# Fitting a minibinder to dTTP/UTP pyrophosphatase

A histidine, flanked by serines on a strand, is the most distinctive residue at this site on the dTTP/UTP pyrophosphatase from Eubacteriales. The binder is an 82-residue miniprotein.

Target sequence: MTDFILASASPRRKELILNLPYSFRIETKETDEILDPDAMPEENVMAIARQKAAAVAQDNRDSLVVGCDTVVVYDSLILGKPKDAKDAGRMLRLLSGNTHRVYTGVSLILRSKKLSHSFFVCTEVSFKQLTEDEINRYVATEEPLDKAGAYGIQQYGSLFVEKIHGDYFNVVGLPINRLYTELQRTVRDYGLF

Starting binder: MSEEDFSPEQREELRRLKREVKELLREILELKPGFVPPHVFDEDDDDPWGMDSFLTPEQFLRMLRRDARVYRRVLERLRRER

In silico complex, binder last:
Amino acid sequence: MTDFILASASPRRKELILNLPYSFRIETKETDEILDPDAMPEENVMAIARQKAAAVAQDNRDSLVVGCDTVVVYDSLILGKPKDAKDAGRMLRLLSGNTHRVYTGVSLILRSKKLSHSFFVCTEVSFKQLTEDEINRYVATEEPLDKAGAYGIQQYGSLFVEKIHGDYFNVVGLPINRLYTELQRTVRDYGLF
Amino acid sequence: MSEEDFSPEQREELRRLKREVKELLREILELKPGFVPPHVFDEDDDDPWGMDSFLTPEQFLRMLRRDARVYRRVLERLRRER
Repeated sequence: MTDFILASASPRRKELILNLPYSFRIETKETDEILDPDAMPEENVMAIARQKAAAVAQDNRDSLVVGCDTVVVYDSLILGKPKDAKDAGRMLRLLSGNTHRVYTGVSLILRSKKLSHSFFVCTEVSFKQLTEDEINRYVATEEPLDKAGAYGIQQYGSLFVEKIHGDYFNVVGLPINRLYTELQRTVRDYGLF
Repeated sequence: MSEEDFSPEQREELRRLKREVKELLREILELKPGFVPPHVFDEDDDDPWGMDSFLTPEQFLRMLRRDARVYRRVLERLRRER
């Protein structure tokens, strides 16, 4: 029976992965996540997802390892996690009343079979116009501080989202439908059970 | 995918990038043995970069170009830090 590993400590990803018909265990390793400012957002998220999966796969040669990375992109800028509350406010003002894109990269690695497959999903998210009071109250919750683009769609940040076009679960942090499809193909093509 | 899916010009670039990335990784690992490369690396493998069947040749080349740029910056940083 093939061992499946999710290389992420994200509570949101851990919860979503439980919906798959495969039993995942969680294992992470610290990596130096390196953005390339000259690369496209999808290239960066796939590469970082691959790095996270590769780190875990080094000591788990016979395990199928899933790595993930999520970024928020507006006006060609990659918005990572805010540095502090002031930076979170800056990001929210930038996104206010605008449509931005959320990219999640996913990488599947099974070292013993030389399997390395990466993909990405992009979802458009539109914010309503935010007031300064709404931004200040939201930043004060500290919810935005550990999230790309300074917001989370599931909690208080849900009040800001006017519309989405694409996969909602991608915005949460794991494009579970696409991952399921790619895992079914991979299990079939490589004879994994 | 296989090398046959690449044009002659793409195959030349592919070989050059693979050599460059491999050499950069070797130098980085000498300075920081715990560095984790974006691809699965095995020093005993003639081709440590397995082909991804879901990427186009151009997407794969862009990935390798990115790796080379990133690794050059990492190596420069490590040399400055000693």

The structures and binding outcomes here are all predictions, with no experimental measurement behind them. Each trial makes its substitutions in the running best and is compared with it. At first that is the starting design, which has no reliably modelled position on the target.

## Trial 1: R69N

If R69N is made, predicted binding is comparable. A long, positive side chain in the binder's second helix becomes a short, neutral amide. Neither version docks convincingly, so the starting design stays.

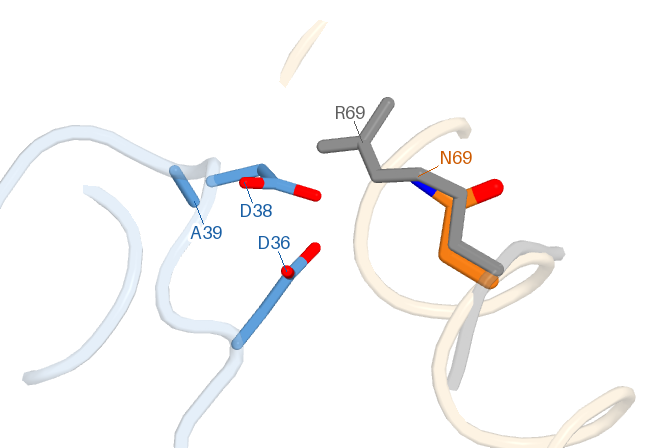
R69N near target D36, D38 and A39, with the old side chain gray, the new one orange and target residues blue. Only one of the repeated predictions is pictured each time, with dashes for its possible hydrogen bonds; the text follows the consensus of the predictions, so the two can differ.

## Trial 2: R69A

Computed affinity following R69A turns out lower. Alanine suits a helix but offers no charge or side-chain hydrogen bonding. With no dependable pose, I cannot tie the loss to a contact.

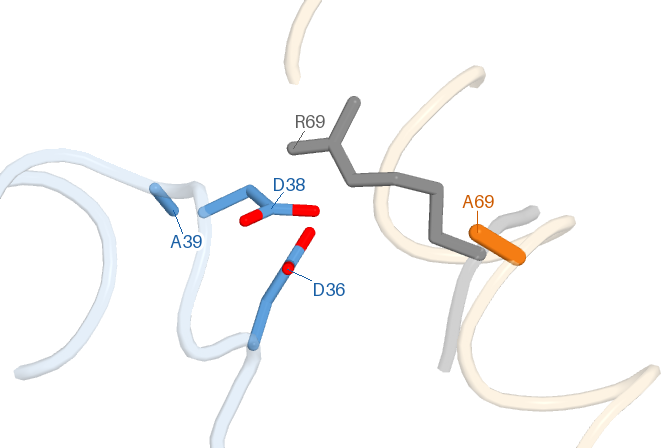
R69A near target D36, D38 and A39.

## Trial 3: F35P

The F35P change seems to hurt predicted binding. Proline removes an aromatic ring from the binder's loop and constrains its backbone. Either could matter, but the placement remains uncertain.

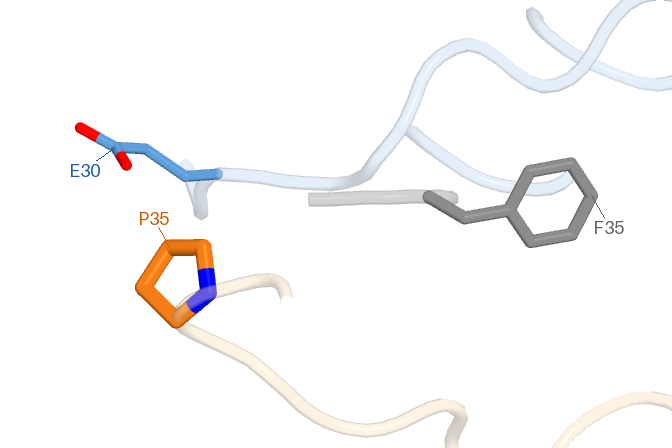
F35P near target E30, with the old binder overlaid on the new pose.

## Trial 4: R69H

R69H yields a looser binder in the model. Histidine is shorter than arginine and mostly neutral. Still, asparagine is tolerated here, so lost charge alone is no explanation, and there is no reliable interface to consult.

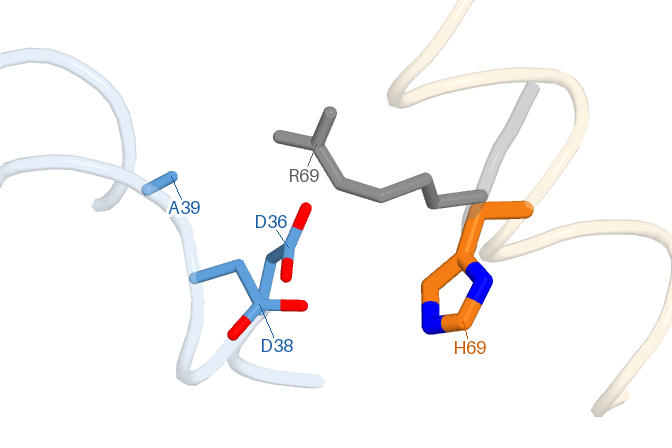
R69H near target D36, D38 and A39.

## Trial 5: V70Y

With V70Y, binding is likely to be poorer. A large phenolic ring replaces a compact side chain in the second helix. The binder still finds no settled position, leaving the cause open.

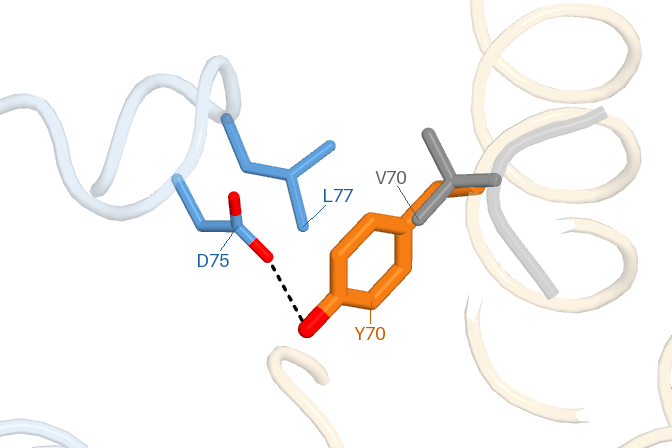
V70Y near target D75 and L77, with the old binder overlaid on the new pose.

## Trial 6: H39W

Predicted affinity following H39W turns out higher, and this becomes the running best. The new loop tryptophan holds no consistent contact with the target, so direct packing does not explain the gain. Perhaps its bulk biases the loop's shape. From here the running best has an interface we can read.

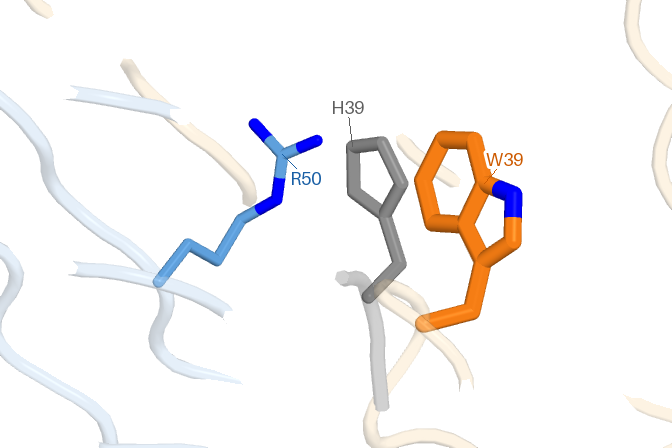
H39W near target R50.

## Trial 7: D52E, S53N, V70H

Together, D52E, S53N and V70H seem to hurt predicted binding badly. In the running best, binder D52 lies against target H117 and S118, hydrogen-bonding to the latter's backbone and side chain. Binder S53 grazes target S116 and H117, while V70 rests on target I34 and D36. The variant has no reliable pose. Longer side chains may overshoot the strand, or histidine may suit I34 poorly, but the effects cannot be separated.

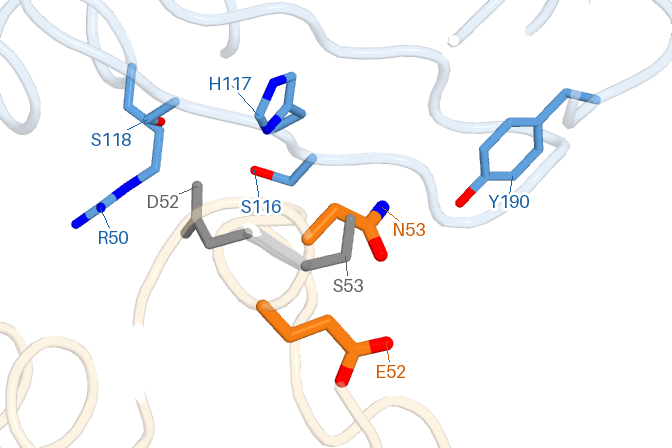
D52E and S53N near target S116, H117 and S118, with the variant overlaid on the earlier pose.

## Trial 8: R66H

R66H yields a much looser binder in the model. Binder R66 reaches from the second helix to hydrogen-bond with target N44 and the backbone of I34, packing against D36, A39 and A47. With histidine, the docking becomes uncertain. I infer that the short ring cannot supply arginine's combination of reach and hydrogen-bond donors.

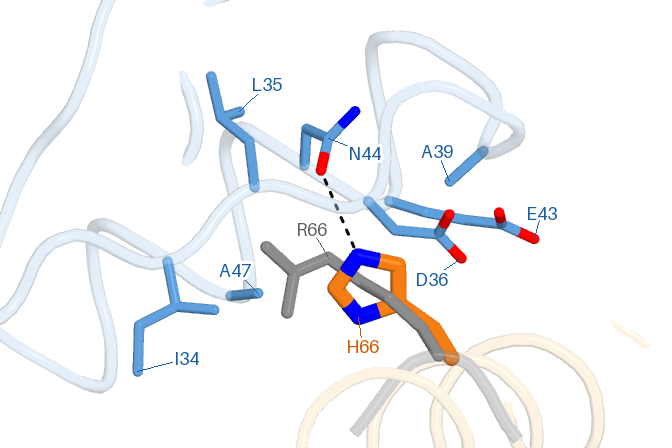
R66H among target I34, D36, A39, N44 and A47.

## Trial 9: F41L, R69S, Y71D

If F41L, R69S and Y71D are made, binding is likely to be far poorer. Beforehand, binder F41 packs against target K114, R69 forms a salt bridge with target D36, and Y71 just brushes target Q51. Afterwards no pose is dependable. Serine cannot keep that salt bridge, but two aromatic rings go with it, so the blame is unresolved.

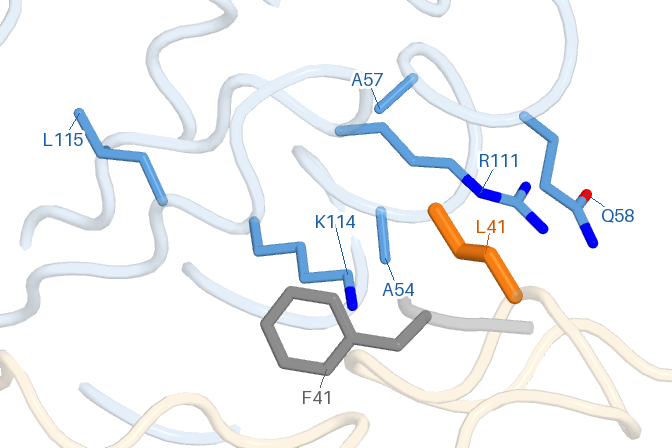
F41L near target Q58, R111 and K114, with the variant overlaid on the earlier pose.

## Trial 10: P38S

Computed affinity following P38S turns out higher, and the serine is carried forward with W39. The loop proline only skims target R50, whereas serine hydrogen-bonds to it through its own backbone.

The surrounding loop rearranges. Binder W39 now packs on target R50, and the backbones of binder V36 and D47 bond to target Q51 and K114, respectively. In exchange, binder V40 leaves target I109 and R111, and F41 leaves target K114. Removing the proline ring plausibly frees the loop to settle differently.

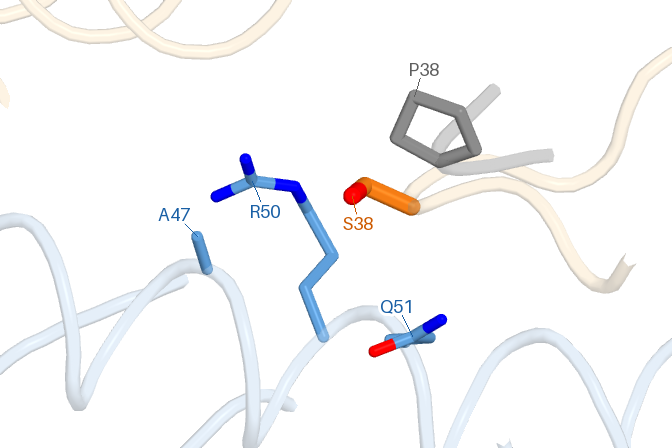
P38S beside target A47, R50 and Q51.

## Trial 11: L55E, R66Y, R73Q

The combination of L55E, R66Y and R73Q seems to hurt severely, and the prediction no longer places the binder reliably. Binder L55 had packed on target M46, R66 had bonded to target I34 and N44, and R73 had paired with target D36. Putting a charge beside methionine and removing arginines near an acidic loop are both plausible costs.

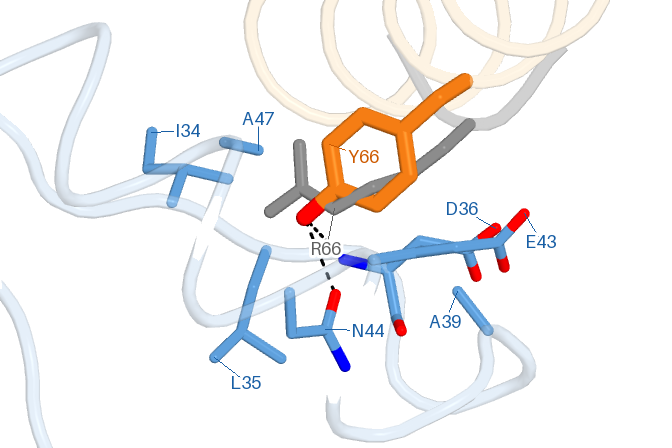
R66Y among target I34, D36, E43 and N44.

## Trial 12: F35R, F54N, R66Q

F35R, F54N and R66Q, applied together, yield a far looser predicted binder with no trustworthy pose. Binder F35 had only grazed target D32, but F54 had covered target H117 and E182. Asparagine lacks that broad face, and glutamine lacks the charge and reach R66 uses at target I34 and N44. The trial does not tell these losses apart.

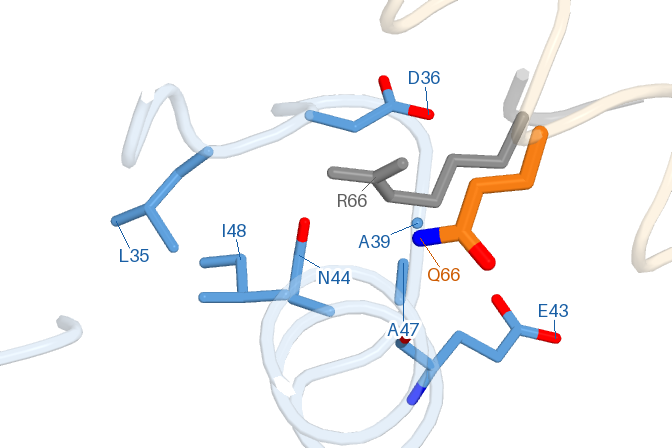
R66Q among target D36, A39, E43 and N44.

## Trial 13: V36T, P37D, R69K

With V36T, P37D and R69K, binding is likely to be poorer, although the binder stays docked. Binder T36 keeps valine's packing on target A55, but bonds to the backbone of target E30 instead of to Q51. Binder D37 packs on target Q51, which proline had scarcely met. Lysine preserves the salt bridge to target D36 and adds one to D38.

Elsewhere, binder S38 and M63 lose target R50, M63 meets target E43, and V70 leaves target D36. Those losses may outweigh the extra charge pairing.

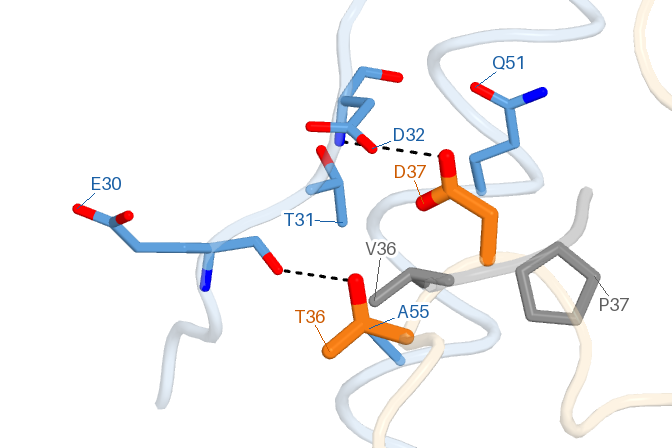
V36T and P37D near target E30, Q51 and A55.

## Trial 14: F41L, F54R, M63E

Predicted affinity following F41L, F54R and M63E turns out much lower. Yet binder L41 gains a backbone hydrogen bond to target Q58, and E63 replaces methionine's packing on target R50 with a salt bridge. Binder R54 bonds to target H117 and pairs with E182, both of which phenylalanine had packed against.

That arginine also sits near the like charge of target R185. Binder D47 loses its bond to target K114, and R62 leaves target E43. Repulsion and lost hydrophobic packing could explain the drop, though no substitution is isolated.

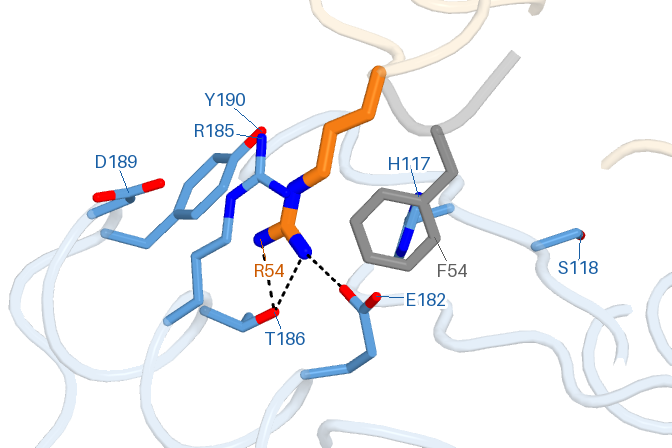
R54 of the F54R substitution beside target H117, E182 and R185.

## Trial 15: R69M

The R69M change seems to hurt predicted binding greatly, leaving no settled pose. Binder R69 had paired with target D36 and packed against D38. Methionine keeps much of the length without the charge, suggesting that, in this docked arrangement, the acidic loop needs a positive partner here.

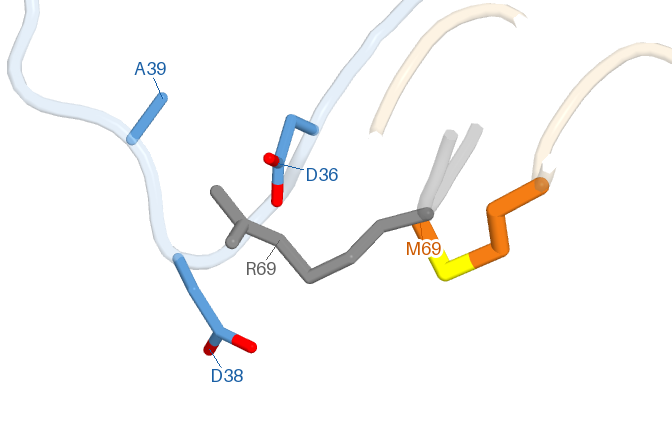
R69M beside target D36, D38 and A39.

## Trial 16: F41Y

F41Y yields a binder roughly equivalent to the running best in the model, and is not kept. Phenylalanine only brushes target Q58, while tyrosine bonds to it through the binder's backbone. Binder S38 gains packing on target Q51, and S53 makes a backbone-to-backbone bond with target S116. These additions bring no evident benefit.

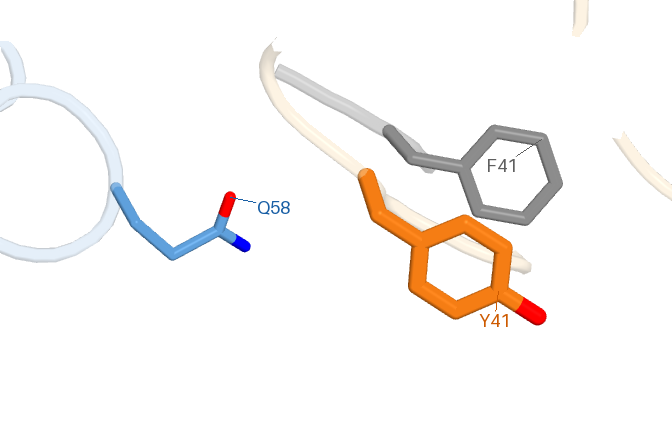
F41Y beside target Q58.

## Trial 17: K32R, S38T, R66H

If K32R, S38T and R66H are made, binding is likely to be poorer. Binder R32 keeps lysine's salt bridge to target D32. T38 packs on target R50 and Q51 but lacks serine's backbone bond. H66 still touches target E43, N44 and A47, without arginine's hydrogen bonds, consistent with trial 8.

Binder D42 and R69 gain salt bridges to target R111 and E43, respectively, and R73 meets target P37. These apparently fail to compensate, as binder W39, D47 and R69 also let go of target R50, K114 and D38, in that order.

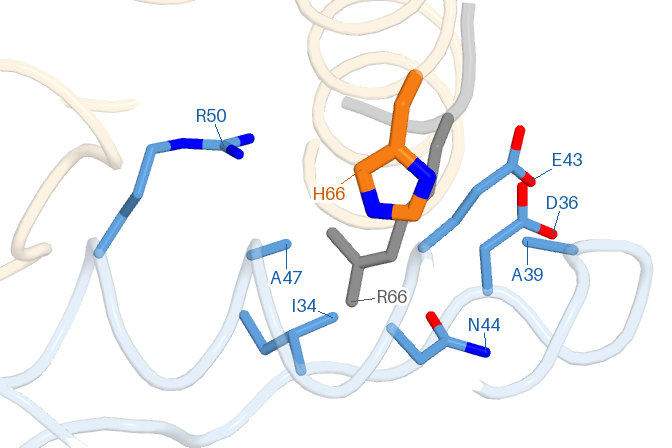
R66H among target I34, E43, N44 and A47.

## Trial 18: L29Q, F35W, P48L

Computed affinity following L29Q, F35W and P48L turns out much higher, and all three are kept. Position 29, in the binder's first helix, has no persistent target contact before or after. Binder W35 packs on and hydrogen-bonds to target D32, which phenylalanine only grazed. Where proline made no lasting contact, L48 packs on target R50 and bonds through its backbone to target S116.

The pose shifts. Binder P37 settles onto target A54, A55 and Q58, while V36 leaves target Q51 and A55, and K32 loses target D32. The indole NH and a less constrained backbone are attractive explanations, but the credit belongs to the set.

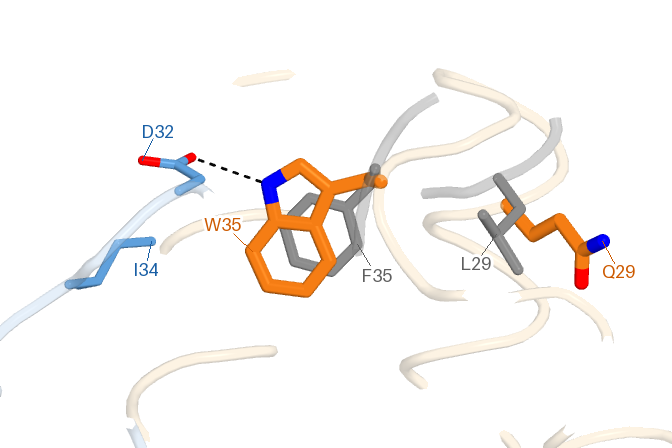
F35W and L29Q, with target D32 and I34.

## What the predictions favor

The overall best is the design from trial 18, carrying L29Q, F35W, P38S, H39W and P48L. It docks confidently and is predicted to bind far better than the start.

Final binder: MSEEDFSPEQREELRRLKREVKELLREIQELKPGWVPSWVFDEDDDDLWGMDSFLTPEQFLRMLRRDARVYRRVLERLRRER

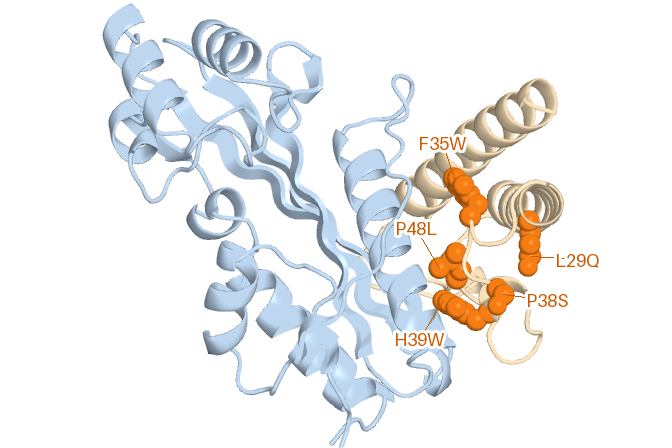
The final complex, with the target pale blue, the binder pale orange and side chains that differ from the start as orange spheres.

Along the target's acidic loop, the predictions favor long, positive side chains from the binder's second helix. R66 bonds to target I34 and N44, R69 and R73 pair with target D36, and R77 pairs with target D32. Single substitutions support R66 and R69 most directly. Nearby, compact V70 rests on target I34 and D36, M63 and L55 cover target M46, and D67 pairs with target R50.

In the binder's loop, they favor large aromatics and available hydrogen-bonding groups. W35 meets target D32. W39 now lies against target A54, A57, Q58, I109 and R111, with S38 bonding to Q58. L48 and W49 pack on target R50, and D45 pairs with target R61 and R111. At the strand, short, acidic D52 bonds to target S118, while F54 spreads across target H117, F119, E182 and R185.

The predictions argue against replacing R66, neutralizing R69 in the docked binder, or restoring proline at 38. Less certainly, they disfavor trading the hydrophobic side chains at 54, 55 and 63 for polar or charged ones, even when new salt bridges appear.